# Substitutions in a minibinder against a ModE-like protein

A histidine at the end of a helix, flanked by a serine and an arginine, marks this site on the molybdate transport repressor ModE-like protein of Actinocrispum wychmicini. The surrounding surface is largely helical and mixes nonpolar and polar side chains.

Target sequence: MVERRTKVSARHRHGENVSLRQLEYFVATASHRTITAAARKLGVSQSTLSQQLSELERIVGARLLVRHSGGVTLTEAGRVLAGRAQRVLTEVGHAVLATRAAAHRDPRS

Starting minibinder, 86 residues: SEEELEARVERIFEEANGPDFPFNKVLAKVYVKLKAAGAEKLSEEELDEAFDEALKEVEEELGIEVPPFMKIPLEYLVKQLLEKLQ

Folding the sequences together gives this model.
Amino acid sequence: MVERRTKVSARHRHGENVSLRQLEYFVATASHRTITAAARKLGVSQSTLSQQLSELERIVGARLLVRHSGGVTLTEAGRVLAGRAQRVLTEVGHAVLATRAAAHRDPRS
Amino acid sequence: SEEELEARVERIFEEANGPDFPFNKVLAKVYVKLKAAGAEKLSEEELDEAFDEALKEVEEELGIEVPPFMKIPLEYLVKQLLEKLQ
């Protein structure tokens, strides 16, 4: 009984989920067209960014970027994800701000 | 005119983000500033610097501070629209 609950809990906590950080890294890369420029904007190393982008591709199950001597370009899947990912990121910000506004309207919050 | 462009662009961002998203006007004002600066003629590095400067100016004009985590998706949205309406 305990073993089954532990396994279920472990699976939920270690599920194959895209992180908001990975989406942020991907959108920055789509916006700046090179790993170098995106890493500089994000304040992370090029190796950290490249590693997280490769992990994102693994989780999604598709190539999102094509690397070449002039930088990076998006695959068709990458273009789809970039549009969706920016919406996710803006919605997270919107949700936080809307929640703060609701809490301030209620004096007991 | 810049006023007409700003209003049109703000409406585009409202359709994309929802009318109660707090930064639609920020996006529109930044877009207009980048357009006025000749964004289509800037290198990628110059455009990145121009965006940061324009955003700072708009923050001062409106008396607000855009949370740092929002700057990435906002820059993406502005650059996408600059490409589309070019």
């Amino acid at each position: 009984m305990v073993e089954r609950r532990t396994k279920v809990s472990a699976r939920h906590r270690h599920g194959e989920n895209v992180s908001l950080r990975q989406l942020e890294y991907f959108v920055a890369t789509a916006s700046h067209r090179t790993i170098t420029a995106a890493a500089r904007k994000l304040g992370v190393s090029q190796s950290t960014l490249s590693q997280q982008l490769s992990e994102l591709e693994r989780i999604v199950g598709a190539r999102l970027l094509v690397r070449h001597s002039g930088g990076v370009t998006l695959t068709e899947a990458g273009r789809v994800l970039a549009g969706r990912a920016q919406r996710v990121l803006t919605e997270v910000g919107h949700a936080v701000l809307a929640t703060r506004a609701a809490a301030h309207r209620d004096p007991r919050s | 005119s810049e006023e007409e462009l700003e209003a049109r662009v703000e409406r585009i961002f409202e359709e994309a983000n929802g009318p109660d998203f707090p930064f639609n006007k920020v996006l529109a004002k930044v877009y207009v500033k980048l357009k006025a600066a000749g964004a289509e003629k800037l290198s990628e590095e110059e455009l990145d610097e121009a965006f940061d400067e324009a955003l700072k100016e708009v923050e001062e004009e409106l008396g607000i501070e855009v949370p740092p985590f929002m700057k990435i998706p906002l820059e993406y949205l502005v650059k996408q629209l600059l490409e589309k309406l070019q």

All structures and outcomes are computed rather than measured, with each substitution's effect inferred from how a prediction model scores the interface.

At the start, the binder's fourth helix lies across target residues including V27, S31, Q86 and L89. Its third helix meets the target's H32, R33 and K41, and a loop reaches T90, H94 and L97. Each trial modifies the reference, the best design so far, and is compared with it.

## F21Y

F21Y leaves the design about as likely to bind, by the model. The binder's loop phenylalanine rests against target T90 and H94. Tyrosine keeps only T90, while binder P67 picks up target L97. The added hydroxyl seems tolerated without offering an advantage, so F21 stays.

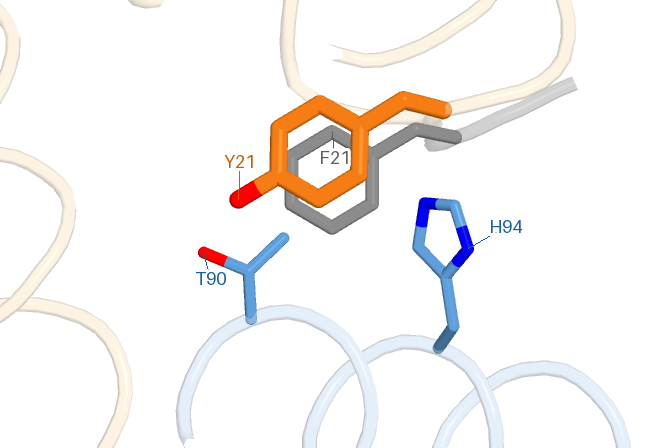
F21Y, with the old side chain in gray, the new one in orange, and target T90 and H94 in blue. Throughout, dashed lines are the polar contacts of just the one model drawn; the description keeps to bonds found in a majority of the models.

## F69K

F69K is superior by the score and becomes the reference. The phenylalanine, on the fourth helix, lies against target G93, whereas lysine only grazes target E24. Binder P22 also loses target L97. A positive charge near a glutamate may suit this position better than an aromatic ring, though so faint a contact hardly explains the gain.

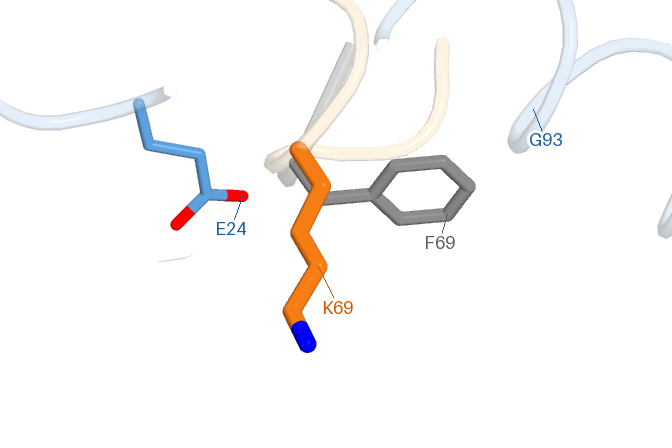
F69K beside target E24 and G93.

## P22S

With P22S, the design is less likely to bind, by the model. In the reference, this loop proline sits against target H94, which serine scarcely reaches. Proline offers a nonpolar ring and restricts the backbone, and losing either property could account for the decline.

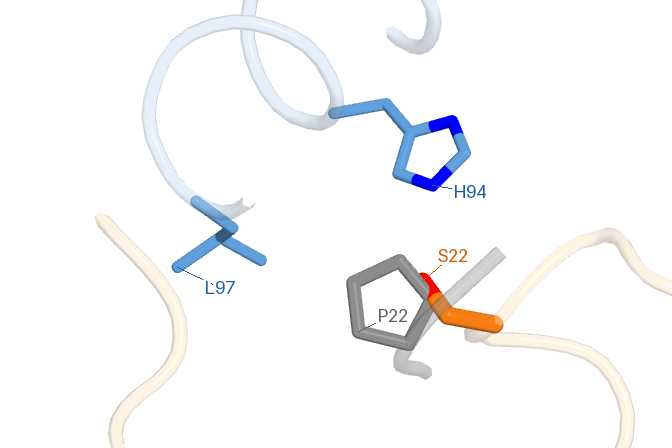
P22S near target H94 and L97.

## I72F

I72F is far inferior by the score. Isoleucine on the fourth helix fits against target E24, V27 and A28. Phenylalanine keeps A28 but trades the others for H32, K41 and L42. The larger ring probably cannot fit where the isoleucine does, and its new neighbors do not compensate.

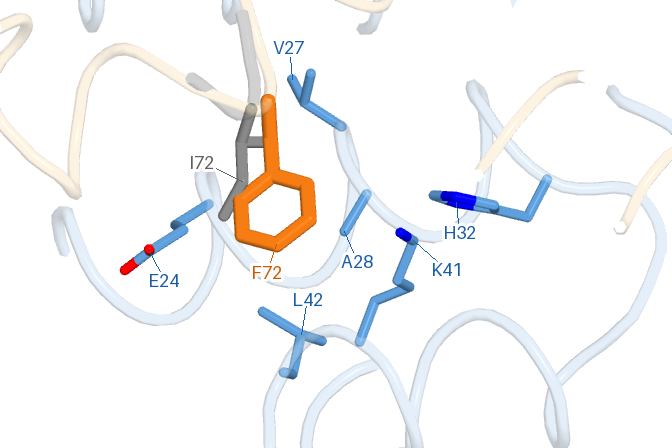
I72F among target E24, V27, A28, H32, K41 and L42.

## K79V

The model rates K79V less likely to bind. Lysine reaches from the fourth helix to form a hydrogen bond with the backbone of target S31. Valine has no side-chain donor and only brushes that serine. Binder E44 gains contact with target H32 and a hydrogen bond to the R33 backbone, apparently too little to offset the loss.

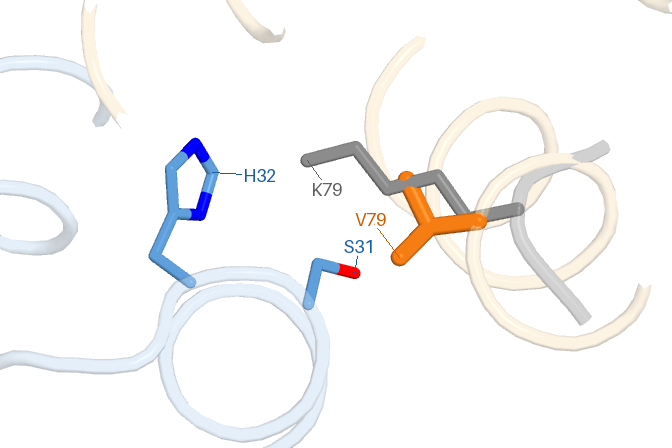
K79V beside target S31 and H32.

## K79S

K79S is also inferior by the score. Serine can donate a hydrogen bond, yet the bond to the target's S31 backbone disappears and only a marginal contact remains. This suggests that the position needs reach as well as polarity.

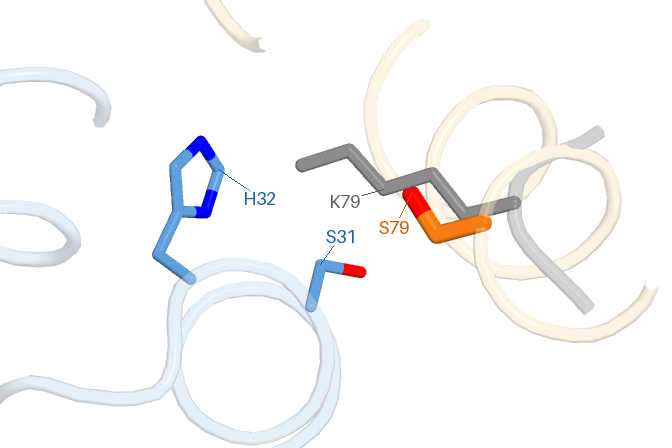
K79S with target S31 and H32.

## P73I

P73I makes binding less likely, by the model. The proline, in the fourth helix, nestles against target Q86 and L89, while isoleucine retains just L89. Binder E44 gains contacts with target H32 and R33, and binder K69 with target E24, but binder I72 loses target V27. The bulkier residue may change how the helix sits.

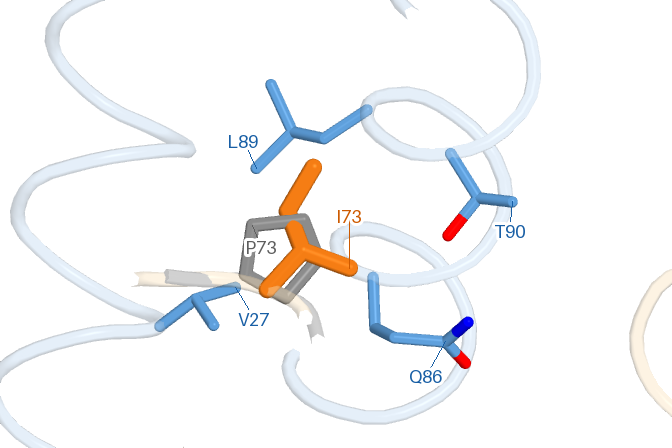
P73I near target V27, Q86, L89 and T90.

## Y76N

By the score, Y76N is far inferior. The fourth-helix tyrosine spans target V27, A30, A82 and Q86, bridging separate helical segments. With asparagine, the model cannot place the binder reliably, so the new contacts are unknown. A small amide presumably cannot cover the surface that the ring does.

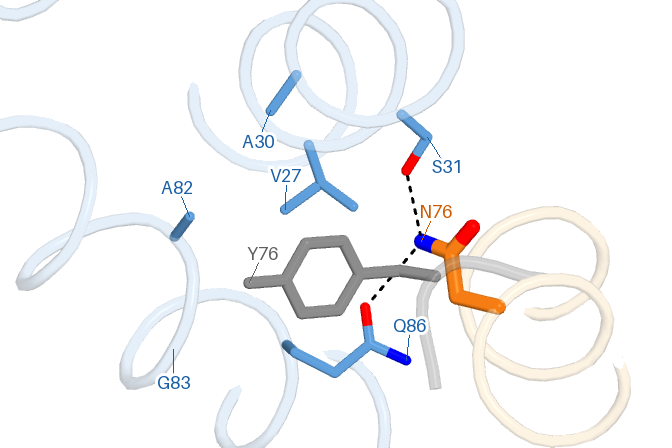
Y76N with target V27, A30, S31, A82, G83 and Q86.

## I72L

I72L is less likely to bind, by the model. Of the isoleucine's target partners, E24, V27 and A28, leucine holds on to A28 alone. Since these side chains match in size and are both nonpolar, the result points to branching and shape as what matters.

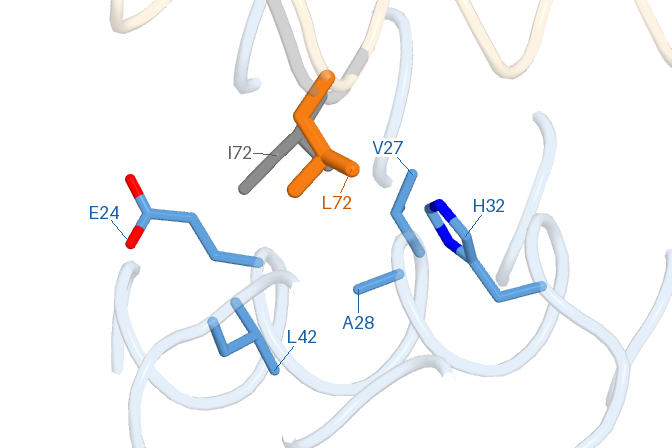
I72L among target E24, V27, A28, H32 and L42.

## P73T

P73T comes out inferior by the score. Threonine keeps the proline's contact with target Q86 but exchanges L89 for T90. As with P73I, binder I72 loses target V27. Even a small replacement disturbs that neighbor, so bulk alone is unlikely to be the problem.

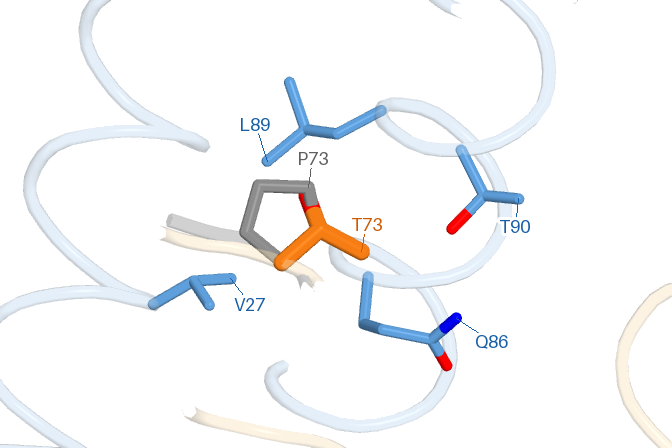
P73T near target V27, Q86, L89 and T90.

## Y76I

Y76I leaves the design far less likely to bind, by the model. Without the tyrosine linking target V27 and A30 to A82 and Q86, the binder's placement is again uncertain. Hydrophobic character appears insufficient, and the position probably depends on tyrosine's length and broad ring.

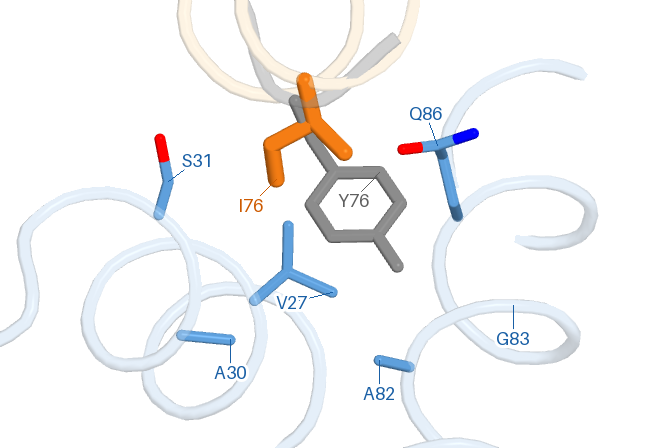
Y76I with target V27, A30, S31, A82, G83 and Q86.

## E44M

E44M is more likely to bind, by the model, and joins F69K in the reference. The third-helix glutamate lies against target R33 and forms a salt bridge with it. Methionine keeps the packing without the charge pair, and binder K79 gains a further hydrogen bond to target S31. A flexible nonpolar chain may suit the arginine's aliphatic stem, although the benefit could also come through K79.

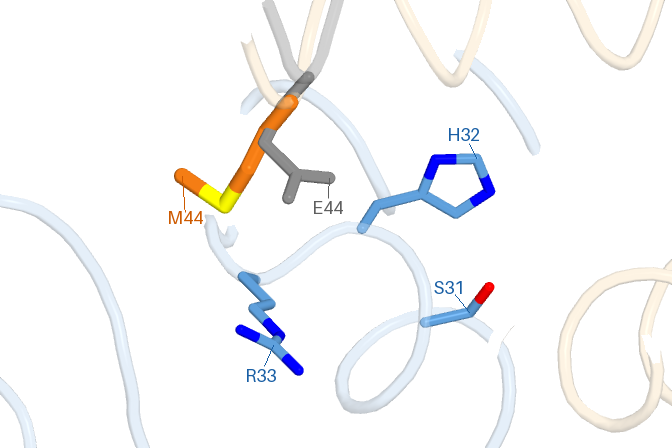
E44M beside target S31, H32 and R33.

## K79N

K79N is far inferior to the new reference by the score. Asparagine still forms a hydrogen bond with target S31 but lacks lysine's bond to the backbone. New contacts from binder P22, M44 and D48 to target H94, H32 and K41, respectively, do not rescue it. Reaching the backbone again looks important.

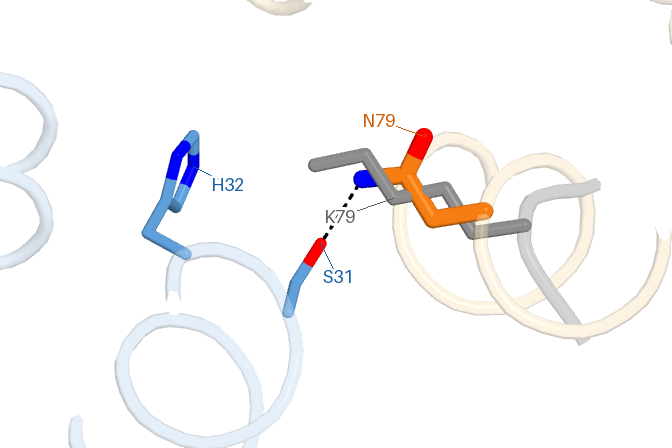
K79N near target S31 and H32.

## P22H

The model finds P22H far less likely to bind. Proline now only skims target H94 and L97, whereas histidine presses against both. Binder M70 and P73 gain target T90, while binder K79 loses its additional hydrogen bond to target S31. Closer contact at the loop may shift the binder at the expense of the other end of the site.

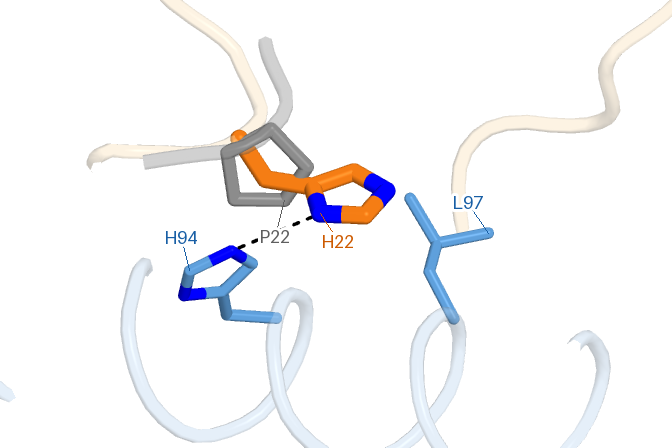
P22H with target H94 and L97, the old binder superimposed on the new pose.

## P73E

P73E proves far inferior by the score. Glutamate retains target L89 but gives up the proline's contact with Q86. Binder D48, I72 and Y76 also lose target H32, V27 and A30, respectively. A charge beside leucine is probably unfavorable, and the scattered losses suggest a wider disturbance of the fit.

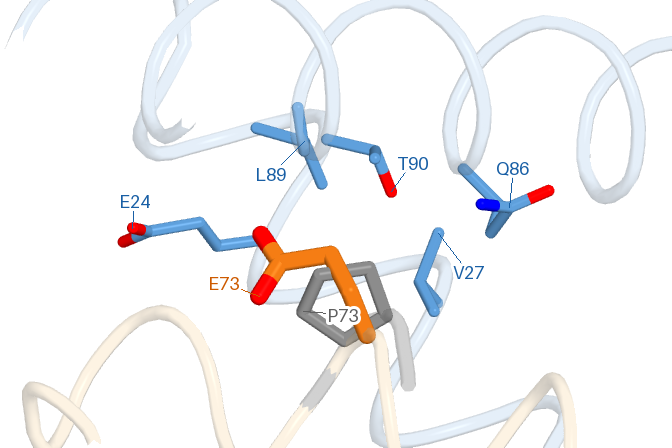
P73E among target E24, V27, Q86, L89 and T90.

## L81I

L81I is superior by the score and is carried forward with F69K+E44M. Neither leucine nor isoleucine at this fourth-helix position touches the target consistently, so the contacts do not explain the result. An effect on the binder's own packing is possible.

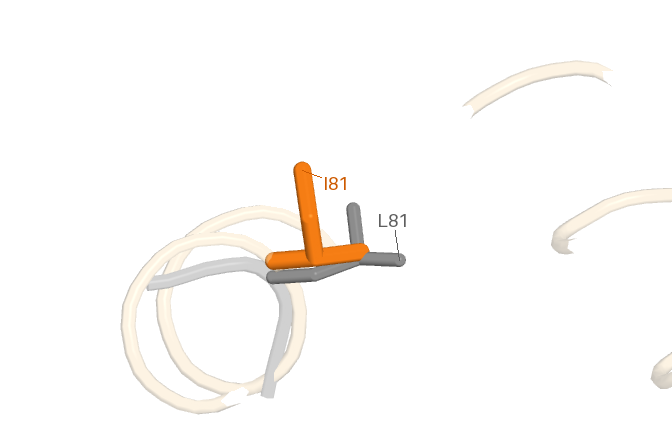
L81I, with no target residue close enough to be drawn.

## K79A

With K79A, binding is far less likely, by the model. Lysine's hydrogen bonds to target S31, including the backbone bond, vanish, and alanine makes no lasting contact. Binder D48 gains a salt bridge with target K41, which binder I72 now also touches, but neither seems to replace the link to S31.

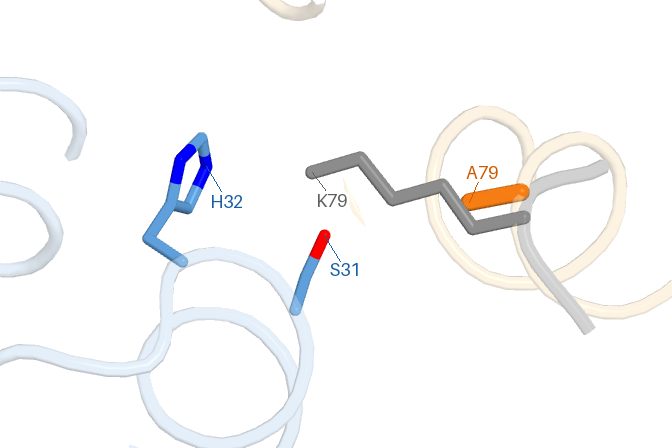
K79A beside target S31 and H32.

## E83V

E83V is about level with the reference by the score and is not kept. The fourth-helix glutamate forms a salt bridge with target R33, while valine has no consistent target partner. That charge pair appears dispensable here.

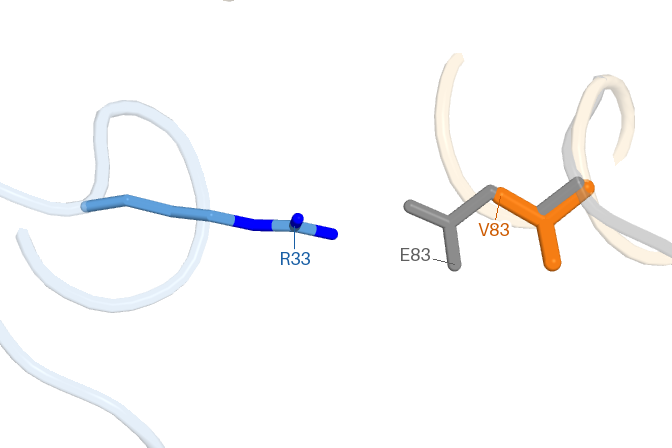
E83V with target R33.

## F21Q

F21Q is less likely to bind, by the model. Glutamine preserves the phenylalanine's contacts with target T90 and H94 and adds a hydrogen bond to E91. Binder N17 also bonds to target Q86, and binder P22 settles against target H94. These gains do not explain the decline. Since tyrosine is tolerated, an aromatic face may matter more here than added hydrogen bonds.

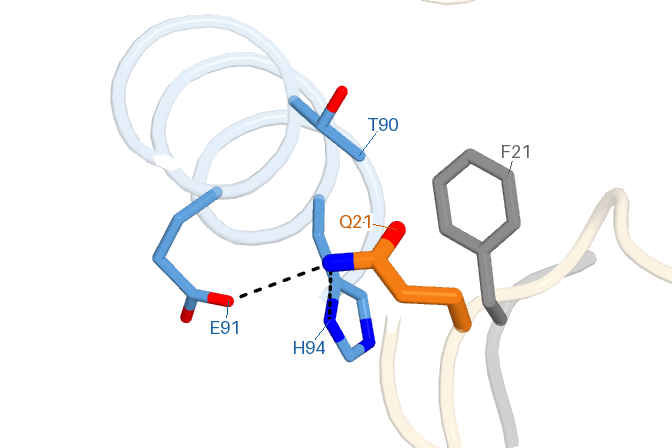
F21Q near target T90, E91 and H94.

## F69K+E44M+L81I

The best design overall carries F69K+E44M+L81I. It is far superior to the start by the score, and its interface is predicted with confidence.

Final sequence: SEEELEARVERIFEEANGPDFPFNKVLAKVYVKLKAAGAEKLSMEELDEAFDEALKEVEEELGIEVPPKMKIPLEYLVKQILEKLQ

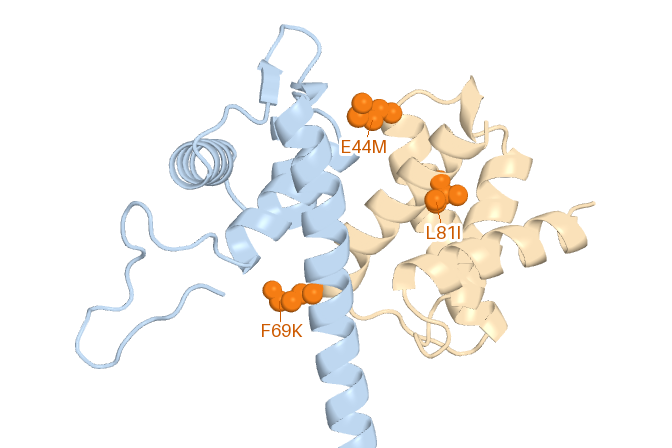
The final complex, with the target in pale blue, the binder in pale orange and the side chains changed by F69K+E44M+L81I as orange spheres.

## What this target wants from a binder

The predictions favor an interface carried by the binder's fourth helix. Position 76 calls for tyrosine, whose ring spans the target from V27 and A30 to A82 and Q86. Position 72 prefers isoleucine against target E24, V27 and A28. Proline at 73 meets target Q86 and L89 and may help seat its neighbor, since every replacement tried separates binder I72 from target V27. Position 79 favors lysine, a donor long enough to reach the target's S31 backbone.

Around this core, the predictions favor an aromatic residue at binder position 21 beside target T90, proline at 22, and methionine over glutamate at 44 beside target R33. They also prefer lysine at 69 and isoleucine at 81, for reasons the contacts leave unclear. Each salt bridge to target R33 appears expendable.

The changes to avoid, by the model, are shortening binder Y76 or K79, reshaping I72, and replacing either P22 or P73, especially with histidine at 22 or glutamate at 73. Contacts gained elsewhere do not make up for those substitutions in any of these predictions.